# Designing a minibinder against a GCN5-related N-acetyltransferase

The target is a GCN5-related N-acetyltransferase from Desulfovibrionaceae.

Target sequence: MPSLTLRDKARPDDVEAVARILATANAFTPAEIDVARELVQENLAKGAAASGYHLLFAEAEGEVRGYVCYGPDACSDGACHLYWIAVDAAARGQGLARRLLDAACEAIRLAGGRKLYAETSSTEPYAAARGFYEHSGFTCEARLAEFYRPGDDKLIYVRSLMR

Starting binder sequence: GAEAEARRKMESQLRILKEYVERNPNPVLAGVPGATSASVEALPNEEDPNDPRFRVIYHGEGFTTSKIIDQDEYQLIKKEFAASHPHM

The predicted pose of the binder on its target:
């Protein structure tokens, strides 16, 4: 693996870098990619604290290879949400997503955060996300039956950061 | 120009709202008793092109009703969309 560095300050070019990463994953709709762009744009315009969107970018050889977006819950003491985590298709299979997640968790812990939440669907298209969380120290804390529609539950995963 | 950039922003937000409504029928329809479907249209703001609004149109047996979503409400929906959907 080329030398990999983590960067926590967004740059204007990152807006389209995240879109490129998500497009190569071939699992995201144009609307989902637009949301990813907007989270970076809000961070650029307002900074992490004011926007509520914190970012880490993994770079190798001057190229963004993956990123994570997370942020504190405004109405809690120490709960955070995982909004986005994605890696370039060419960088998959090398543990980059886990490294990004672990770095985000450490940053949250050092800032006083206690828990990181991730939400996903019980349906088959989200099986990879569920597997990633289950192998990354998350446990399924809640299941809201048929929250989205019949047969489609909301699952709430949590990783404790104080342990 | 600036006018074209504002239009692209509005179109992106409309695309996001349409997908949110399509993917979340139970929570979207729960606030309008009797509604069985919803759709979204953009309401451009010629006085401030960077402040577009959106109309959510609800359909049920024997009725149609709507409500307006402003930029503050859009931002809340976007955050919910980001938090509650897969991001792997």
């Amino acid at each position: 693996m080329p030398s990999l560095t983590l960067r926590d300050k967004a740059r204007p070019d990152d807006v389209e870098a995240v879109a490129r990463i998500l497009a190569t994953a071939n699992a995201f709709t144009p609307a989902e990619i637009d949301v990813a762009r907007e989270l970076v744009q809000e961070n650029l315009a307002k900074g992490a604290a004011a926007s509520g969107y914190h970012l880490l970018f993994a770079e190798a050889e001057g190229e963004v290879r993956g990123y994570v977006c997370y942020g504190p819950d405004a109405c809690s003491d120490g709960a955070c949400h995982l909004y986005w985590i994605a890696v370039d298709a060419a960088a998959r299979g090398q543990g980059l997503a886990r490294r990004l997640l672990d770095a985000a968790c450490e940053a949250i812990r050092l800032a006083g955060g206690r828990k990181l939440y991730a939400e996903t669907s019980s349906t088959e298209p989200y099986a990879a996300a569920r597997g990633f969380y289950e192998h990354s120290g998350f446990t399924c804390e809640a299941r809201l039956a048929e929250f989205y529609r019949p047969g489609d539950d909301k699952l709430i995963y949590v990783r404790s950061l104080m342990r | 120009g600036a006018e074209a950039e504002a239009r692209r922003k509005m179109e992106s937000q409309l695309r996001i709202l349409k997908e949110y409504v399509e993917r979340n029928p139970n929570p979207v329809l729960a606030g309008v008793p009797g509604a069985t479907s919803a759709s979204v249209e953009a309401l451009p703001n010629e006085e401030d092109p960077n402040d577009p609004r959106f109309r959510v149109i609800y359909h049920g047996e024997g009725f149609t009703t709507s409500k307006i979503i402003d930029q503050d409400e859009y931002q809340l929906i976007k955050k919910e969309f980001a938090a509650s959907h897969p991001h792997m």

All structures and changes in binding described here are computed predictions, not measurements.

## Helix 3 and the tail

Step 1. What does K79R + H87F do to the starting binder?

Result: Computed binding goes down. In helix 3, Lys79 rests against the target's Tyr53, whereas Arg79 hydrogen-bonds to its Tyr83. In the tail, His87 lies on target Trp84 and shares a backbone hydrogen bond with target Ile85; Phe87 only grazes that area. Three hydrogen bonds from helix 1 also disappear. The starting design remains the running best.

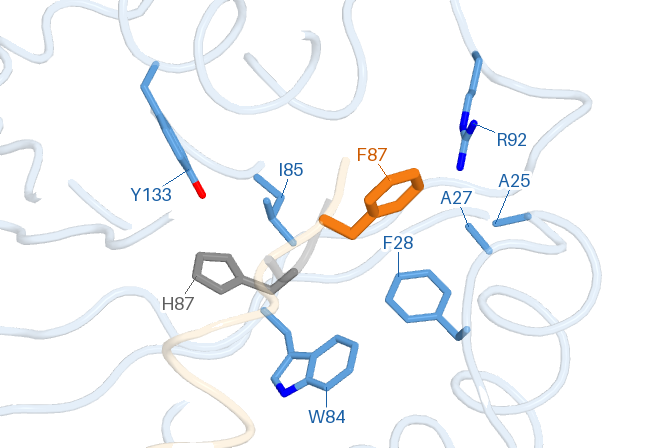
H87F near target Phe28, Trp84 and Ile85, with the old side chain gray, the new one orange and target residues blue. In every panel, a dashed line is a polar contact in that particular model; the description keeps to bonds found in a majority of the models.

Step 2. How does K79R + S84N compare?

Result: The pair comes out ahead in the prediction. Arg79 now hydrogen-bonds to the target's Tyr53 and Ser51 backbone while leaning on its Tyr83. Where the tail's Ser84 makes just a backbone hydrogen bond to target Tyr148, Asn84 both bonds to it and packs against it. The binder's His85 also gains contact with target Glu32 and Trp84, though a few contacts elsewhere are lost. Since K79R appears in both steps, its companion seems to matter. Both mutations are carried into the new running best.

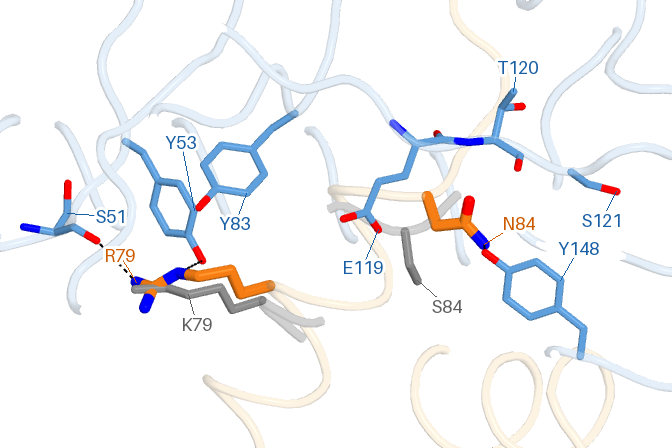
S84N and K79R with target Ser51, Tyr53, Tyr83 and Tyr148.

## Helix 1 and its neighbours

Step 3. What follows from E19K + E22K + A83S?

Result: Computed binding falls sharply, and no reliable complex emerges. In the running best, helix 1 uses Glu19 to hydrogen-bond to target Thr29 and Glu22 to make a backbone hydrogen bond to target Arg149, while Ala83 in helix 3 touches target Tyr83. Lys19 might seem a good partner for the target's nearby Glu32, but any benefit is hidden in this combination.

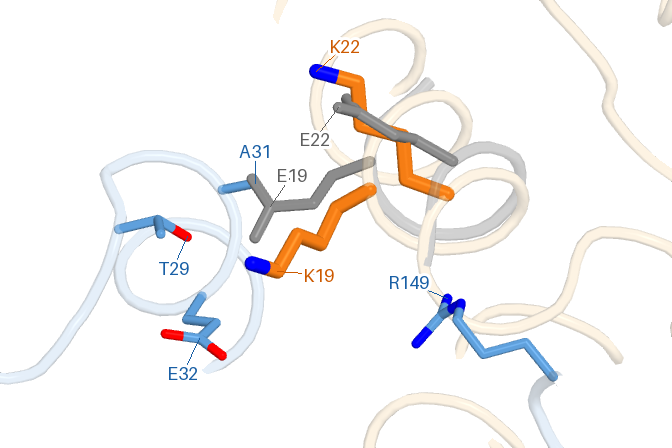
E19K and E22K with target Thr29, Ala31, Glu32 and Arg149.

Step 4. And E22N + P25A + H85M?

Result: This set is expected to hurt badly. Glu22's bond to target Arg149 goes, as does the packing of Pro25, in helix 2, against target Tyr148 and Arg149. Neither replacement finds a lasting partner. Met85 still covers target Glu32 and Trp84, but lacks histidine's hydrogen bond. A looser hold around Arg149 may be part of the cost.

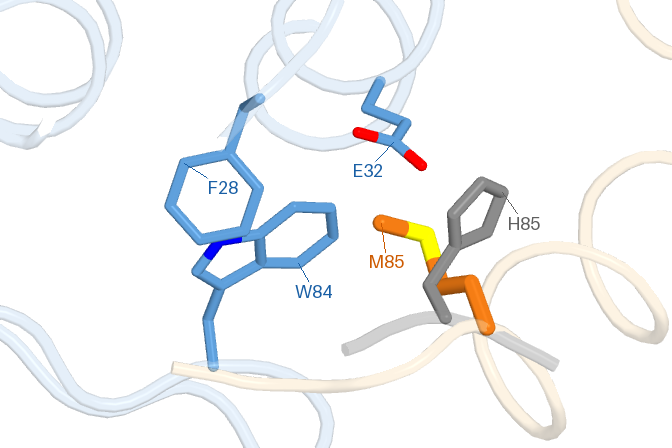
H85M by target Phe28, Glu32 and Trp84, with the old binder laid onto the new pose.

Step 5. How does the binder fare with E19V + Y74F?

Result: It comes out far behind in the prediction, with no dependable placement on the target. Valine cannot supply Glu19's hydrogen bond to target Thr29, and phenylalanine lacks the hydroxyl with which Tyr74, in helix 3, can bond to target Glu38. Either polar group may matter.

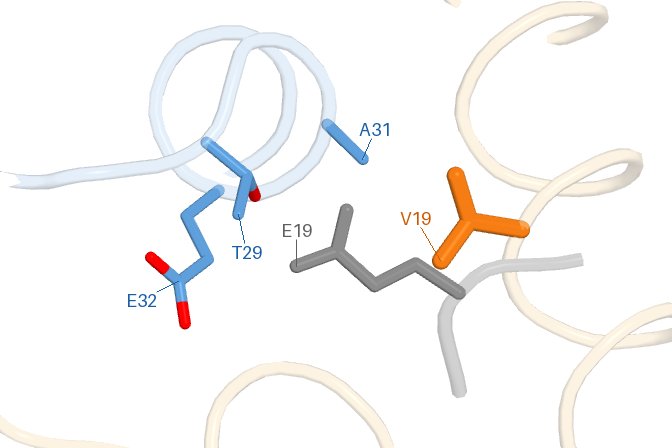
E19V beside target Thr29, Ala31 and Glu32.

Step 6. What is the effect of R15H + N24K?

Result: Computed binding drops steeply, leaving the pose uncertain. Arg15 in helix 1 forms a salt bridge with target Asp34, which a shorter, mostly neutral histidine would struggle to replace. The binder's Asn24, in the following loop, only brushes target Tyr148 and Arg149; lysine there would bring a positive charge close to that arginine.

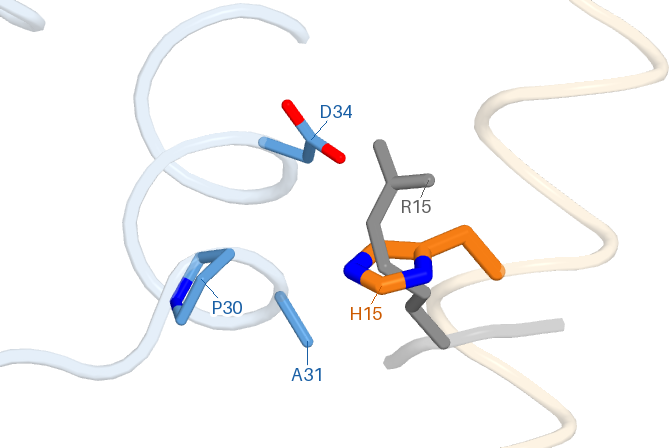
R15H near target Pro30, Ala31 and Asp34.

Step 7. What happens with S12H + I16G + R79Y?

Result: The trio is expected to hurt greatly, and its position on the target is unresolved. The binder's Ser12 hydrogen-bonds to target Asp34, and its Ile16 nestles against target Ala31, Asp34 and Val35. Glycine removes that packing side chain and tends to weaken helices. Tyrosine also replaces Arg79 and its reach toward target Ser51 and Tyr53, so several causes are plausible.

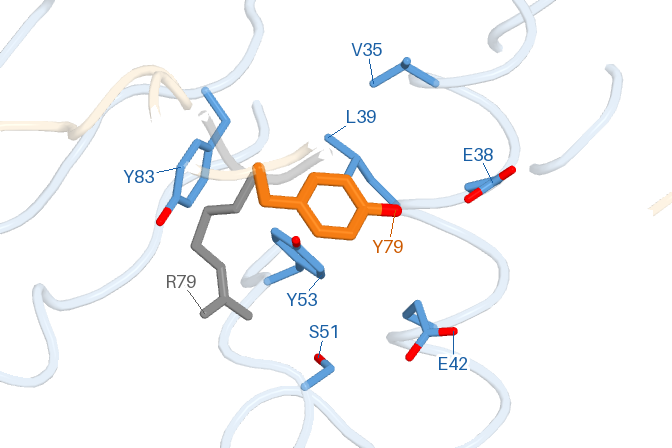
R79Y near target Ser51, Tyr53 and Tyr83, with the variant laid onto the earlier design's pose.

## Contacts across the three helices

Step 8. Where does P25F + E80Y + H85N leave the design?

Result: Far behind in the prediction, without a trustworthy pose. Pro25 fits against target Tyr148 and Arg149, Glu80 in helix 3 skims target Phe147, and His85 meets target Glu32 and Trp84. The two added aromatic rings may be hard to accommodate, though there are no reliable new contacts to confirm it.

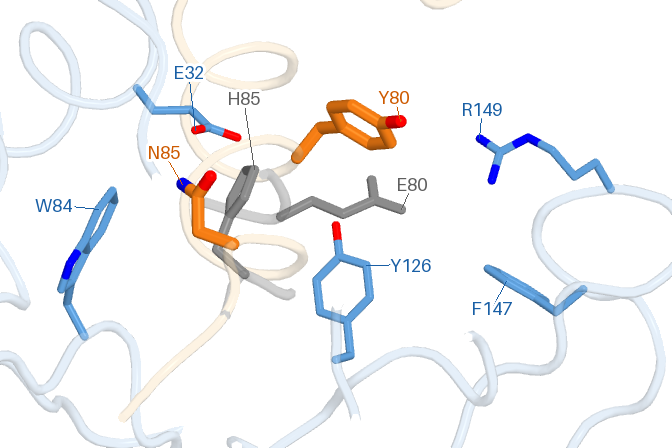
H85N and E80Y with target Glu32, Trp84 and Phe147.

Step 9. What about I16V + E22R + Y74I?

Result: Computed binding goes down a long way, and the binder finds no convincing position. Valine trims the side chain that meets target Ala31 and Val35, and Ile74 cannot offer tyrosine's hydrogen bond to target Glu38. Arg22 puts a positive charge near target Arg149, another possible penalty.

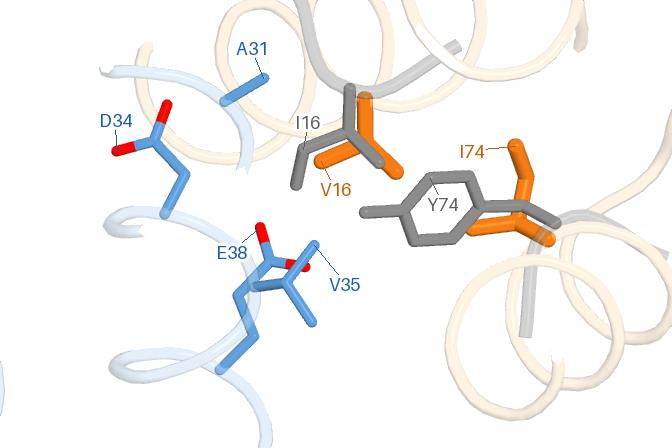
I16V and Y74I with target Ala31, Asp34, Val35 and Glu38.

Step 10. How does P25Y + P27Y + H85K turn out?

Result: It is expected to hurt. The helix 2 prolines lie against target Phe147, Tyr148 and Arg149, but neither tyrosine keeps a stable contact, and the binder's Asn26 loses its bond to the backbone of target Glu146. Lys85 gains a salt bridge with target Glu32, apparently too little to compensate. The compact prolines probably suit this surface better.

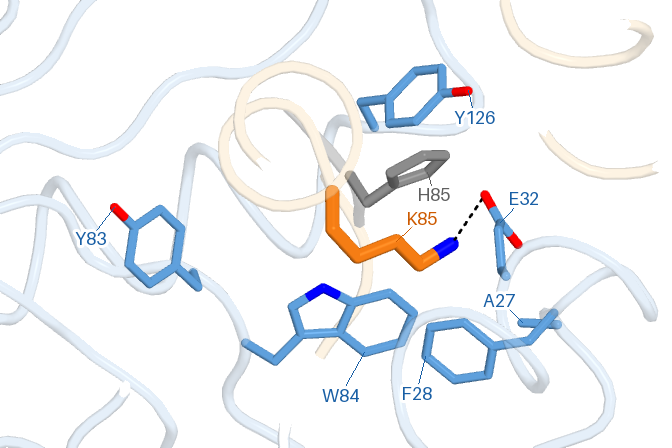
H85K near target Phe28, Glu32 and Trp84.

Step 11. What comes of F81Y + A83I?

Result: A large fall in computed binding. Both helix 3 residues actually touch more: Tyr81 adds target Glu32 to phenylalanine's contact with Val35, and Ile83 adds target His81 to alanine's contact with Tyr83. Meanwhile, the binder's Ser12, Glu22 and Arg23 lose hydrogen bonds. Extra bulk may shift the binder, although the local contacts alone do not explain the fall.

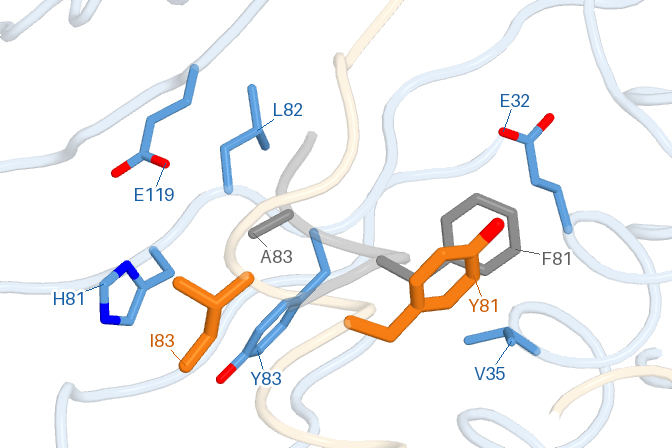
A83I and F81Y with target Glu32, Val35, His81 and Tyr83.

Step 12. How is binding predicted to respond to R15H + N84Q?

Result: The variant comes out behind in the prediction. His15 settles against target Pro30 and Ala31, giving up arginine's salt bridge with Asp34. Gln84, one carbon longer than asparagine, still touches target Tyr148 but loses the hydrogen bond. Both mutations forfeit a polar interaction, which may account for the decline.

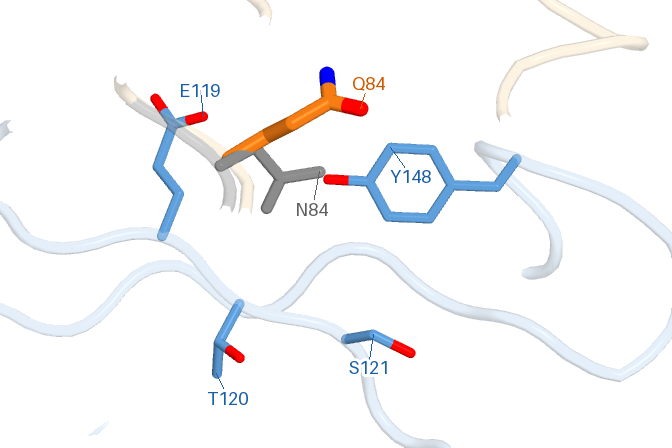
N84Q beside target Glu119, Thr120, Ser121 and Tyr148.

Step 13. What does I16K + N26E + F81Y bring?

Result: Computed binding plunges, and no clear pose remains. Lys16 puts a charge where isoleucine meets the target's nonpolar Ala31 and Val35. Glu26 replaces an asparagine that hydrogen-bonds to the backbones of target Glu146 and Tyr148, and Tyr81 adds a hydroxyl near target Val35. Their effects cannot be separated.

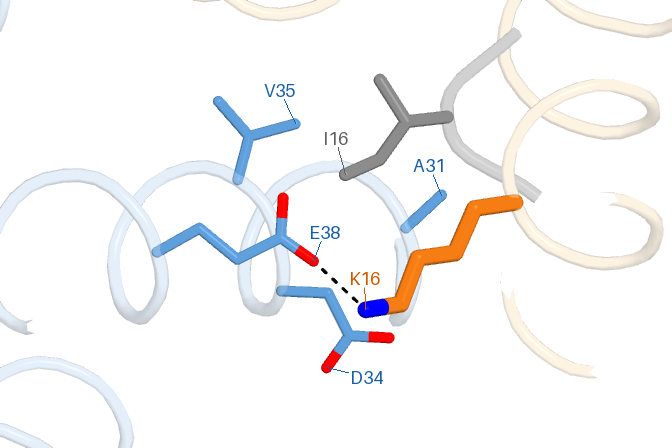
I16K with target Ala31, Asp34, Val35 and Glu38.

## From helix 3 into the C-terminal loop

Step 14. How does Y74N + K78E + E80V perform?

Result: It is expected to hurt severely, and the modelled pose is unreliable. The binder's Tyr74 and Lys78 both hold target Glu38, by a hydrogen bond and a salt bridge respectively. Asparagine has less reach than tyrosine, and Glu78 would probably repel that glutamate. Val80 replaces a residue that only skims target Phe147.

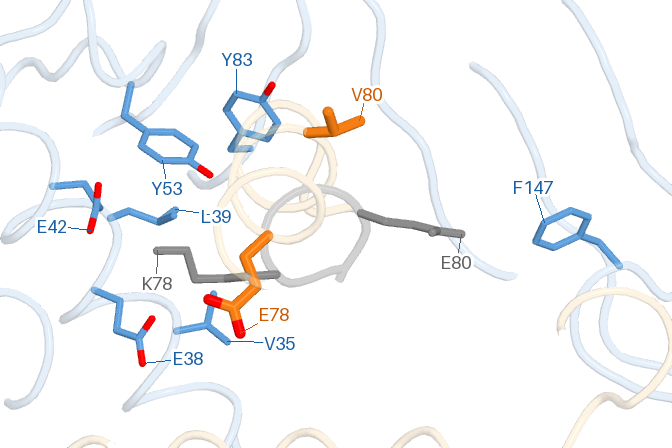
K78E and E80V near target Glu38, Glu42 and Phe147, with the variant laid onto the earlier design's pose.

Step 15. What changes with E80A + A82P?

Result: The design lands far behind in the prediction, with no settled binding position. Glu80 has little contact to lose, but the binder's Ala82 sits against target Leu39 and Tyr83. Proline lacks the backbone NH that helices use for hydrogen bonding, so it may distort helix 3.

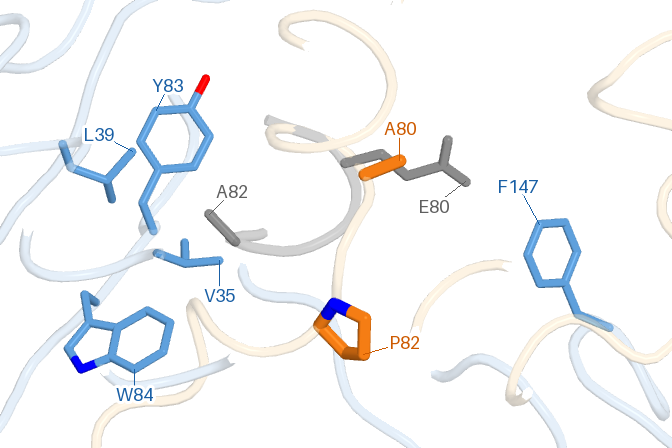
A82P and E80A near target Leu39, Tyr83 and Phe147, with the variant laid onto the earlier design's pose.

Step 16. And with E22V + A82G + P86V?

Result: Computed binding is much lower, and the complex is again poorly defined. Val22 replaces the glutamate beside target Arg149, Gly82 removes the methyl group facing target Leu39 and Tyr83, and Val86 replaces a tail proline resting on target Tyr126. Added flexibility could contribute.

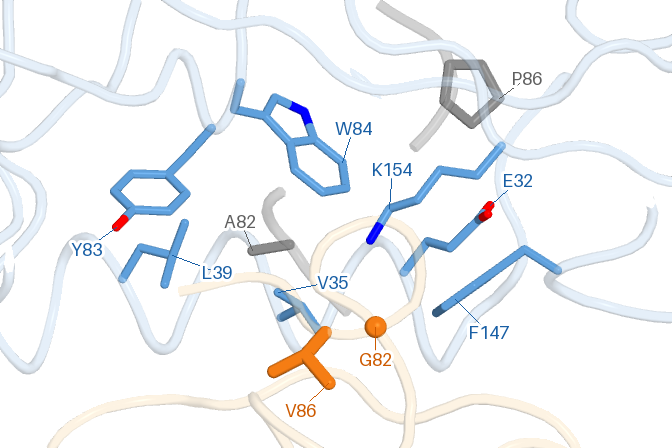
P86V and A82G near target Leu39, Tyr83 and Trp84, with the variant laid onto the earlier design's pose.

Step 17. What is the outcome of N26S + R79K + P86R?

Result: Computed binding stays about level, so the running best is unchanged. Ser26 loses asparagine's bond to target Glu146 but keeps the backbone pairing with Tyr148. Lys79 gives up arginine's hydrogen bonds and rests on target Tyr53, while Arg86 takes over proline's contact with target Tyr126. These positions seem to allow some variety, unless gains and losses cancel.

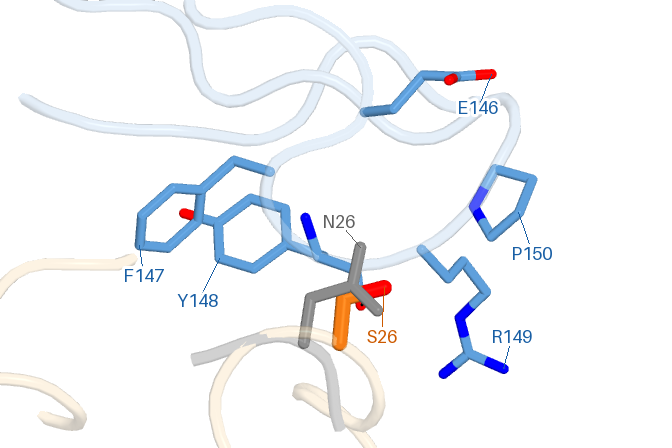
N26S along target Glu146, Phe147, Tyr148 and Arg149.

Step 18. How does K78R + H85A + M88I compare?

Result: Computed binding goes up substantially. Lys78 pairs only with target Glu38, whereas Arg78 forms salt bridges with both Glu38 and Glu42 and packs against Val35; its broad charged group plausibly suits this acidic patch. Ile88 trades methionine's backbone bond to target Ile85 for nonpolar contact with target Phe132. Ala85 gives up histidine's contacts with target Glu32 and Trp84, so those appear dispensable. The binder's Ser12 also gains a hydrogen bond to target Glu38. All three mutations are kept, and none can be credited alone.

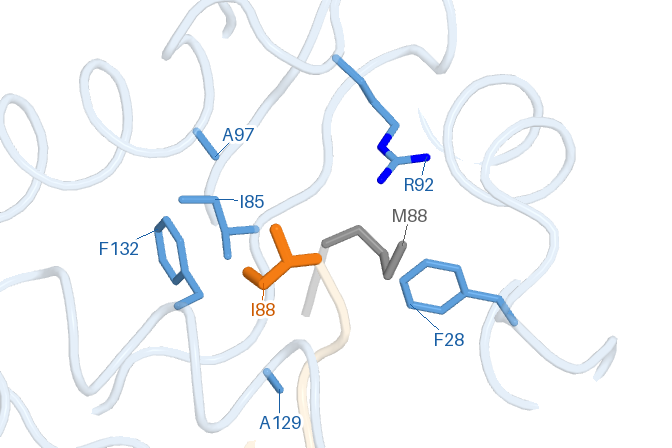
M88I near target Ile85, Ala129 and Phe132.

## The whole interface

The best design overall carries K78R + K79R + S84N + H85A + M88I. It comes out far ahead of the start in the prediction, with a confidently modelled interface.

Final binder sequence: GAEAEARRKMESQLRILKEYVERNPNPVLAGVPGATSASVEALPNEEDPNDPRFRVIYHGEGFTTSKIIDQDEYQLIRREFAANAPHI

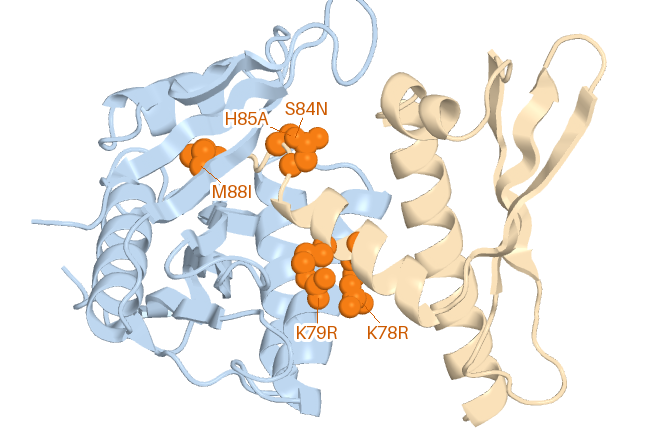
The final complex, with the target pale blue, the binder pale orange and side chains that differ from the start as orange spheres.

What does this target want? Every step changes several residues, so the preferences are inferences. Along the target's acidic helix, the predictions favor positive charges and hydrogen-bond donors: binder Ser12 and Arg15 for Asp34, Arg23 for Glu32, Tyr74 for Glu38, and Arg78 for Glu38 and Glu42. They favor nonpolar Ile16 and Phe81 over target Val35, with Glu19 kept beside target Thr29.

At the target loop from Glu146 to Arg149, they favor binder Glu22, compact prolines at 25 and 27, backbone pairing at 26, and asparagine at 84. Small alanines at 82 and 83 suit target Tyr83, beside a long, basic residue at 79. The best tail has alanine at 85, retains His87, and sets Ile88 against target Phe132.

The predictions argue against negative charge at binder position 78, positive charge at 22, histidine at 15, bulky rings in helix 2, and glycine or proline in place of the helical packing residues.